# Substitutions in a minibinder against an Alicyclobacillaceae acyl-CoA thioester hydrolase

The surface that this binder covered, on an acyl-CoA thioester hydrolase from Alicyclobacillaceae, combined an exposed β-strand, a neighbouring helix and the loops around them. All structures and effects on binding described here were computed, and none was measured experimentally.

Target sequence: MRIFRTRDRVAFGDTDASGILHFAAPLRYLEVGEREAMRTLGVRVGDFRRGGYELPRVRLTCEYHHPLYYDDEIEVLTRCERIGRSSINWRFEIYRGSVVCVTAEMTVVLVDSVTRRPLPIPDEWRAHLLGEH

Starting binder, 79 residues: GRTKLTLEADKDDENAAKLILEKESEAEVKGVKGEEVIGIKSEKGHYSATLYLKDVNLYTFLGIYSKAYAVEREIKKNQ

This is the structural model for those sequences.
């Protein structure tokens, strides 16, 4: 199972007046994690349309266990937890030091860009994202 | 308490989504109001507010972030 790691620092624009991270702000960090994981396949956003497919995000769940504050250094751990026929289920953990502050899950579906019908996840994506058994 | 945020794309409208905010405190969801609110639920220890959001872009987080942020501001105004 592969784990993709990205680092960030909580920006002032992502916090409320008390300096606590808005509950919607983790979406930014999750997107970076997903993007870097997909980049290891050689897949970029521009490649989607040229390839005739898209990856809409159809579900996101975030659980907030501990607050994050302006200027906190974080590490985002991203992994592919499951791959269905046409879907990828990502799991995320946002750490401050050794403390897991946010956990999240995200489902994307591979669709044909014209018909909008689900497409099977390529075997090479499945093998790469799930890593070696 | 703990907070759980769920965003689900609408299967019948690709430009719409449900936003579900779950809290462990009734007070944190009780005052959520607005035309987007489609439900407030209470089950022992679990409280949720559900909103139906239009004009959501499932391919960028900017639009989703803005709408979720507006929901958070509305909730805090009622506390």
């Amino acid at each position: 199972m592969r784990i993709f790691r990205t680092r960030d620092r909580v920006a002032f624009g992502d916090t409320d007046a008390s300096g606590i991270l808005h509950f919607a702000a983790p979406l930014r960090y999750l997107e970076v994690g997903e993007r870097e994981a997909m980049r290891t396949l050689g897949v970029r956003v521009g490649d989607f349309r040229r390839g005739g497919y898209e990856l809409p995000r159809v579900r996101l769940t975030c659980e907030y266990h501990h607050p994050l504050y302006y200027d906190d250094e974080i590490e985002v751990l991203t992994r592919c937890e499951r791959i269905g026929r046409s879907s990828i289920n990502w799991r995320f953990e946002i750490y401050r030091g050794s403390v897991v502050c946010v956990t999240a899950e995200m489902t994307v579906v591979l669709v044909d860009s014209v018909t909008r019908r689900p497409l099977p996840i390529p075997d090479e994506w499945r093998a790469h994202l799930l890593g070696e058994h | 308490g703990r907070t759980k945020l769920t965003l689900e794309a609408d299967k019948d409208d690709e430009n719409a989504a449900k936003l579900i905010l779950e809290k462990e405190s009734e007070a944190e969801v009780k005052g959520v109001k607005g035309e987007e609110v489609i439900g407030i639920k209470s089950e022992k220890g679990h409280y949720s507010a559900t909103l139906y959001l239009k004009d959501v872009n499932l391919y960028t987080f900017l639009g989703i972030y803005s709408k979720a942020y507006a929901v958070e501001r509305e909730i805090k105004k009622n506390q």

The binder's first strand paired with the target strand running from V58 to Y64, while its second helix lay against target H22, F23 and the helix that follows them. Each variant was compared with the parent sequence, meaning the best design up to that point.

## Y59W

Binder Y59, in a loop, rested against target E54 and P56 and formed a hydrogen bond to R116 and a backbone hydrogen bond with R57. Replacing it with tryptophan gave a large predicted loss, and the variant could not be placed reliably on the target. Tryptophan is bulkier and lacks tyrosine's hydroxyl, so it may have fitted poorly among these loops or given up the bond to R116. Tyrosine stayed.

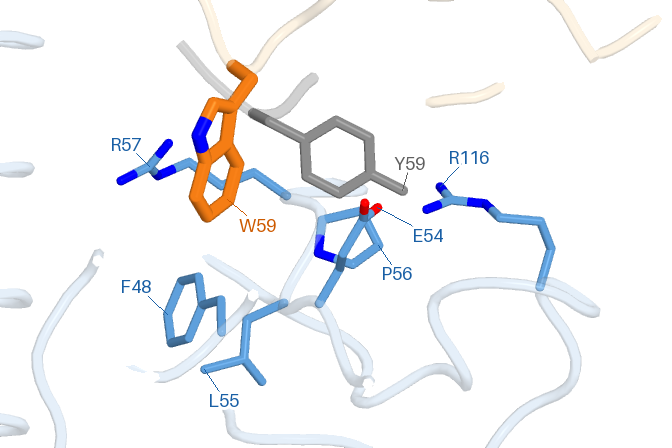
Binder Y59W near target E54, P56, R57 and R116, with the old side chain gray, the new one orange and target residues blue. The close-ups each come from a single predicted structure, whose polar contacts are dashed; a bond that most other predictions lack is treated as absent in the text.

## L5Q

In the binder's first strand, L5 touched target F23 and paired with C62 through the backbone. Glutamine here was predicted to impair binding severely and was not kept. No dependable binding arrangement emerged. A polar amide is probably a poor substitute for leucine beside a phenylalanine ring, because burying it costs hydrogen bonds to water.

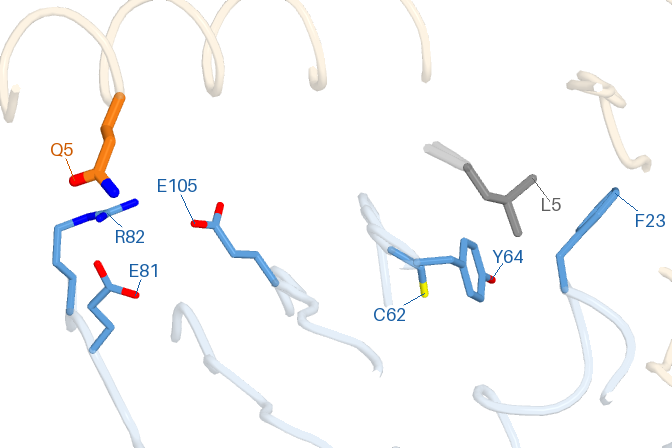
Binder L5Q, overlaid on the parent's pose, near target F23, C62 and Y64.

## Y65F

Binder Y65, on the second helix, lay against target A24 and A25, and phenylalanine removed only its hydroxyl. The variant scored far below the parent sequence and was dropped, its position on the target uncertain. The hydroxyl may have served a polar role, but no hydrogen bond from it to the target was seen in the parent, so the contacts did not explain the result.

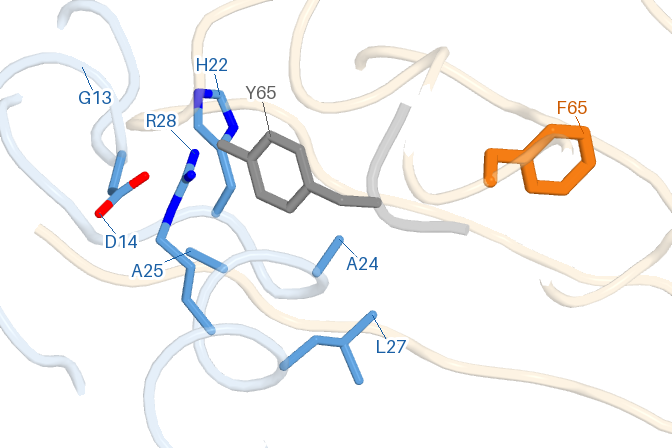
Binder Y65F, overlaid on the parent's pose, near target D14, H22, A24 and A25.

## R2V, F61L and L62S

Binder R2, in a loop just before the first strand, touched and hydrogen-bonded to target H65. On the second helix, F61 contacted target L27, E31, R57 and M106, while L62 had no lasting contact with the target. Together, the three substitutions were predicted to improve binding, and the variant became the parent sequence.

V2 left target H65 for F23 and Y64, L61 retained contact with E31 and R57, and S62 remained off the interface. Binder L5 also gained contact with target Y64, while T3 no longer rested against it. Valine may have extended the nonpolar cluster around these aromatic rings, or leucine may have fitted more easily against the target helix. The gain could not be assigned to any one substitution.

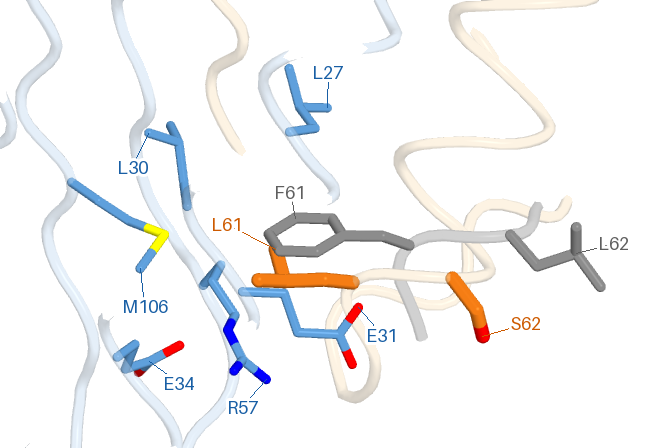
Binder F61L and L62S with target L27, E31, R57 and M106.

## A68L

The small side chain of binder A68, on the second helix, touched only target A24. Lengthening it to leucine brought a predicted gain and was carried forward. L68 reached target F23 as well as A24, although binder L21 lost its contact with F23. Hydrogen bonds also appeared from binder Y59 and E72 to the backbones of target R57 and F23, respectively. Leucine probably filled nonpolar space that alanine had left open.

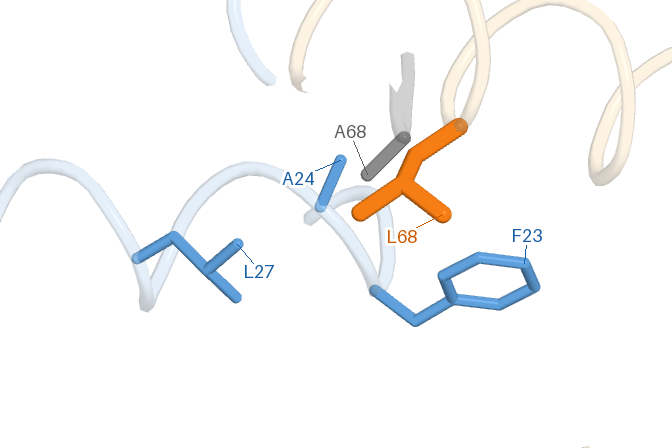
Binder A68L beside target F23, A24 and L27.

## E72R

One helical turn further along, binder E72 lay against target H22 and F23, hydrogen-bonding to H22 and to the F23 backbone. Arginine reversed the charge. This substitution was predicted to be advantageous and joined the parent sequence.

R72 touched the same residues without those hydrogen bonds. Elsewhere, binder L21 regained target F23, Y59 touched E54, and L58 took over from Y59 in backbone pairing with R57, which L61 no longer touched. Arginine's long side chain may have suited the neighbouring rings, and its charge the nearby target D16, although no salt bridge was seen. Losing hydrogen bonds did not in itself make a design worse.

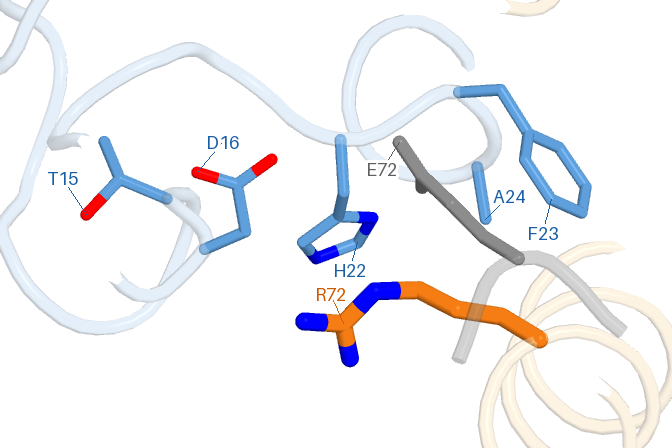
Binder E72R near target D16, H22 and F23.

## E14P

Binder E14, in a loop, formed a salt bridge with target R116. With proline in its place, the variant was expected to be a much weaker binder and was set aside. P14 had no persistent target contact. Binder Y59 now rested against R116 and Y65 gained a hydrogen bond to target D14, but these evidently did not compensate. The lost charge pair was a likely cause, perhaps compounded by proline's restriction of the backbone.

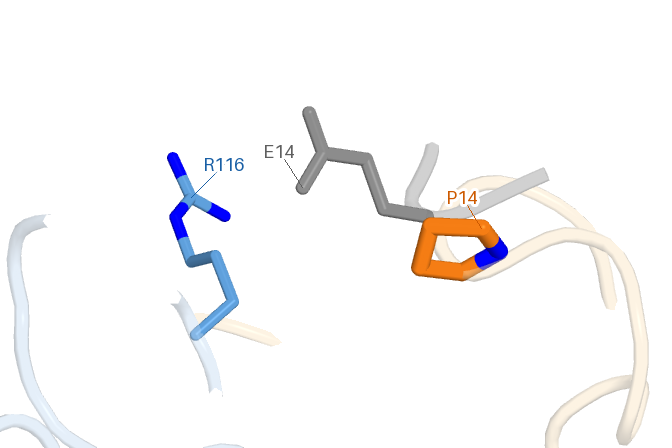
Binder E14P with target R116.

## L7F

Binder L7 sat within the first strand, its backbone hydrogen-bonded to that of target L60. Phenylalanine was predicted to be highly damaging, so leucine remained. The modelling gave no trustworthy complex to inspect. Phenylalanine can form the same backbone bonds, which suggests a side-chain problem, perhaps a ring too large for the space beside the paired strands.

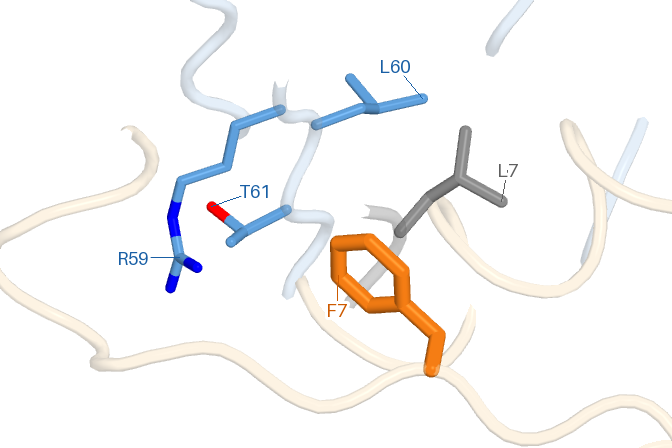
Binder L7F, overlaid on the parent's pose, near target R59, L60 and T61.

## A9I

Further along that strand, binder A9 touched target V58 and paired with its backbone. Isoleucine produced a large predicted loss and was not retained. I9 preserved both interactions, while neighbouring E8 stopped lying against target R59, and binder Y59 and Y65 gained contacts with target R116 and A25, respectively. The branched side chain may have crowded this end of the strand, although such modest shifts hardly accounted for the size of the loss.

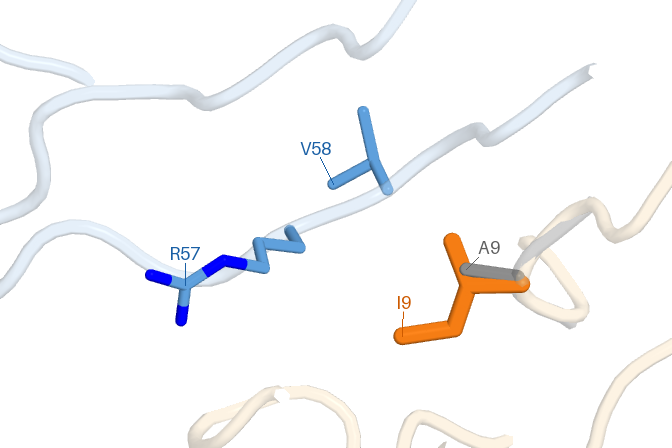
Binder A9I beside target R57 and V58.

## K4W, L61K and R72Y

Binder K4 formed a salt bridge with target E63, L61 nestled among L27, L30, E31 and M106, and R72 lay against H22 and F23. Changing all three was predicted to impair binding greatly, and none was adopted. The binder's placement became unreliable. Removing a charge pair and putting lysine into a largely nonpolar site were both plausible causes, but their effects could not be separated from each other or from R72Y.

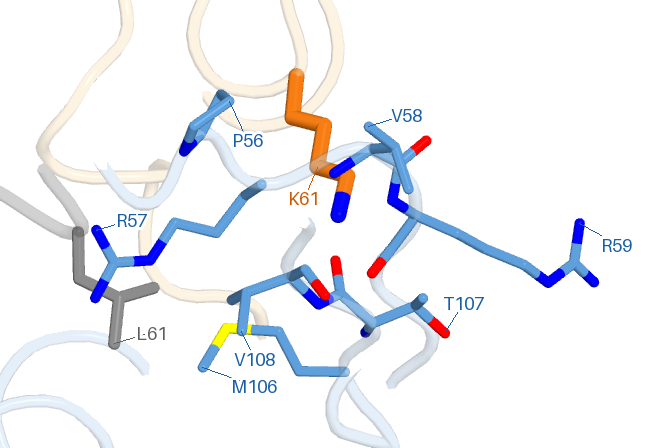
Binder L61K, overlaid on the parent's pose, with target R57, V58 and M106.

## L5T

Threonine replaced binder L5, which still touched target F23 and paired with C62. The variant scored far below the parent sequence and was discarded, with no well-defined binding mode. Threonine generally suits β-strands, but it is shorter and more polar than leucine. Together with L5Q, this suggested that nonpolar contact with target F23 mattered here.

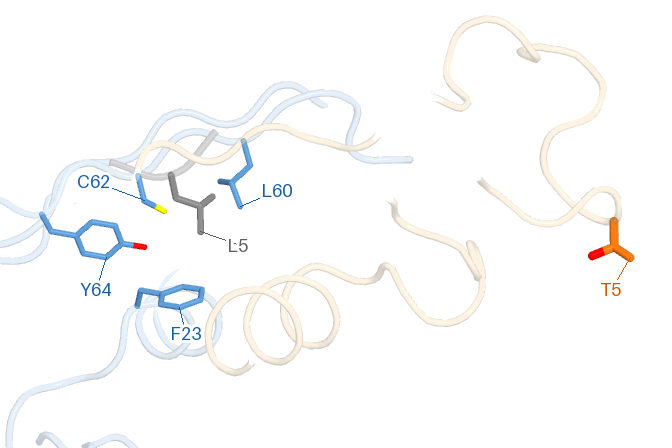
Binder L5T, overlaid on the parent's pose, near target F23, L60, C62 and Y64.

## L7E

This substitution put a negative charge at binder L7, the backbone partner of target L60. A large predicted loss followed, leaving the parent sequence unchanged. No reliable complex was obtained. Since both an aromatic and an acidic replacement had fared badly, leucine's size and nonpolar character probably both counted, possibly in supporting the binder's own fold.

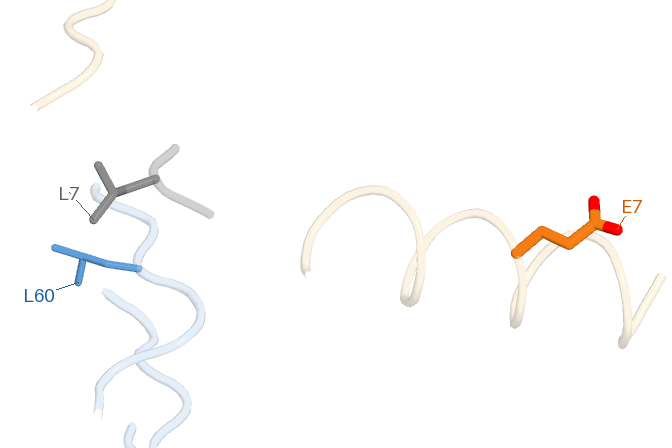
Binder L7E, overlaid on the parent's pose, beside target L60.

## E8L

Binder E8 lay alongside target R59 across the paired strands and formed a salt bridge with it. The leucine variant was expected to be a far weaker binder, and glutamate was retained. L8 still touched R59 but could not complement its charge, the likeliest reason for the loss. The helix contacts shifted too: binder L58 and L61 gained target R57, while L61 lost L30 and M106, and binder I64 lost L27.

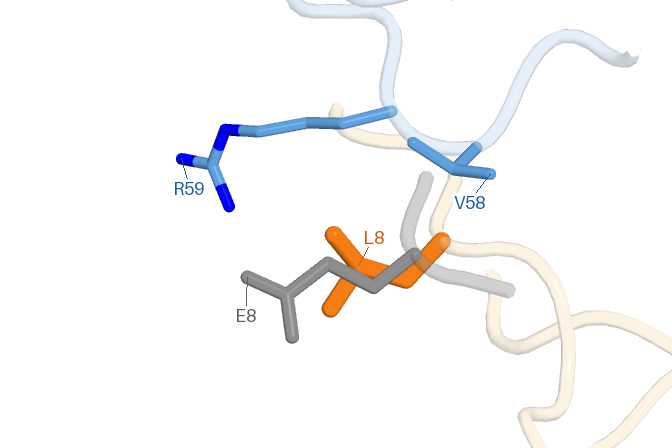
Binder E8L beside target V58 and R59.

## L5I, I40L and Y65R

Binder L5 contacted target F23 and C62, whereas I40, in the third strand, had no regular target partner. Binder Y65 by now lay among target H22, A24, L27 and R28. The combination was predicted to be strongly damaging and was not carried forward. Its bound arrangement was unresolved. Positions 5 and 65 had each been sensitive to single substitutions, so altered branching at one or loss of the ring at the other could have contributed, and an effect of I40L could not be excluded.

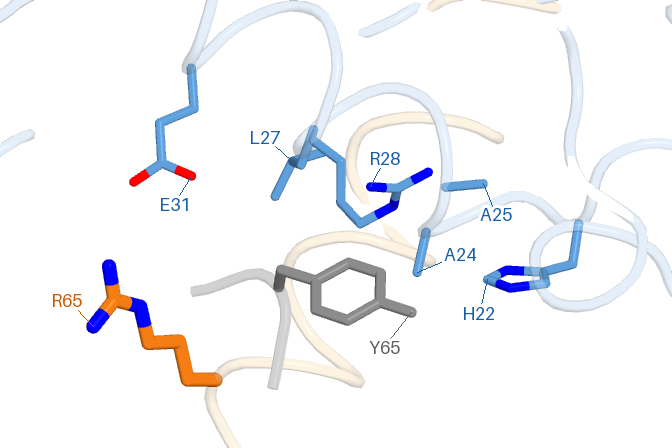
Binder Y65R, overlaid on the parent's pose, near target H22, A24, L27 and R28.

## V2W, L7Q and L61V

Binder V2 touched target F23 and Y64, L7 paired with L60, and L61 contacted L27, L30, E31 and M106. With all three replaced, the variant scored far below the parent sequence, which stayed in place. The modelling did not settle on a credible complex. A cost from L7Q would agree with the other results at that position, but the bulkier W2 and shorter V61 were not tested alone.

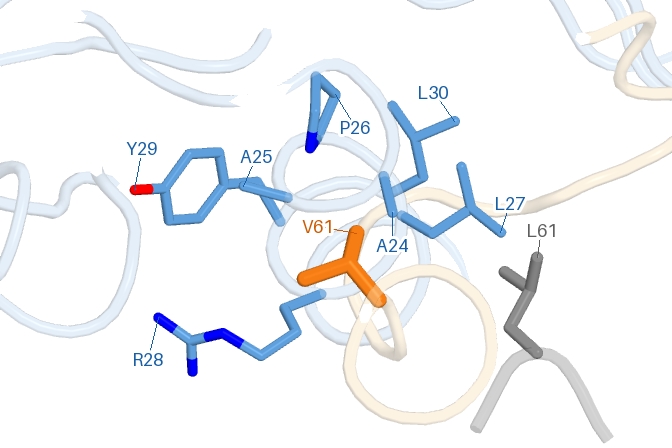
Binder L61V, overlaid on the parent's pose, with target A24, L27, R28 and L30.

## T6I

Binder T6 rested against target T61 across the paired strands. Isoleucine kept the β-branching but was larger and lacked the hydroxyl. It was predicted to impair binding sharply and was not kept. The variant had no dependable position on the target. A small polar side chain may have suited this site better, though the parent's contacts offered no firm explanation.

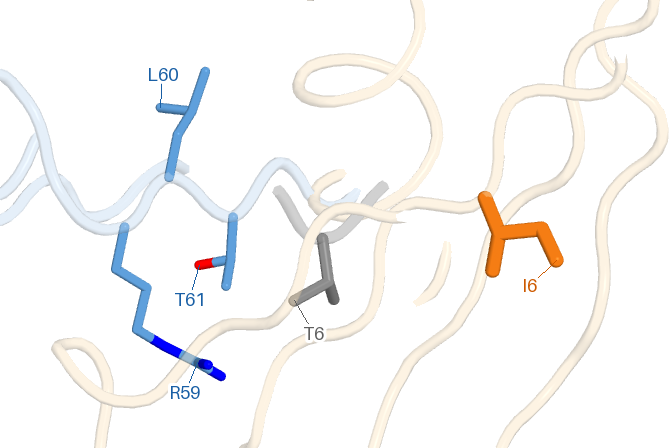
Binder T6I, overlaid on the parent's pose, near target R59, L60 and T61.

## The resulting design

The best design carried R2V, F61L, L62S, A68L and E72R, and was expected to be a much stronger binder than the starting design. Its interface was modelled with confidence.

Final sequence: GVTKLTLEADKDDENAAKLILEKESEAEVKGVKGEEVIGIKSEKGHYSATLYLKDVNLYTLSGIYSKLYAVRREIKKNQ

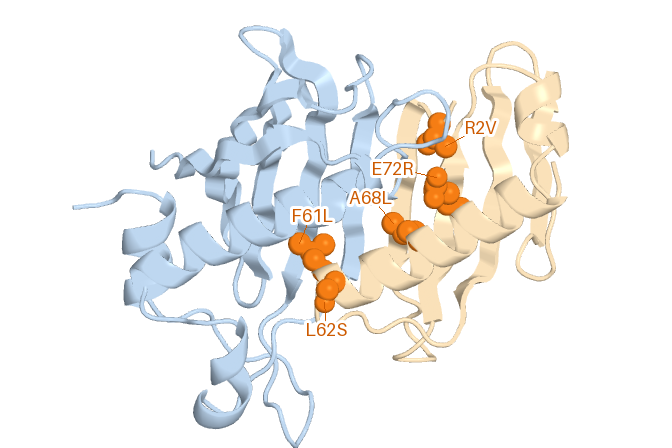
The whole final complex, with the target pale blue, the binder pale orange and side chains that differ from the start as orange spheres.

## What the predictions favored against this target

The predictions favored a binder strand paired with the target's V58 to Y64 strand through the backbones of binder positions 3, 5, 7 and 9. Side chains mattered even where the visible contact was through the backbone. The preferred residues were leucine at 5, beside target F23, threonine at 6, leucine at 7 and a small alanine at 9. Complementary charges accompanied this strand: binder E8 with target R59, E14 with R116 and, though never tested alone, K4 with E63.

On the binder's helix, the predictions favored leucine over alanine at 68, which lay against target L27 in the final model, and arginine over glutamate at 72, against target H22 and F23. Tyrosine was preferred at helix position 65 and loop position 59, even over close aromatic relatives. Nonpolar V2, beside target F23 and Y64, and L61, against the target helix and M106, were supported only as part of a combined change.

The changes to avoid, according to these predictions, were polar residues at binder positions 5 and 7, added bulk at 6, 7 and 9, removal of the acidic partners of target R59 and R116, and replacement of tyrosine at 59 or 65.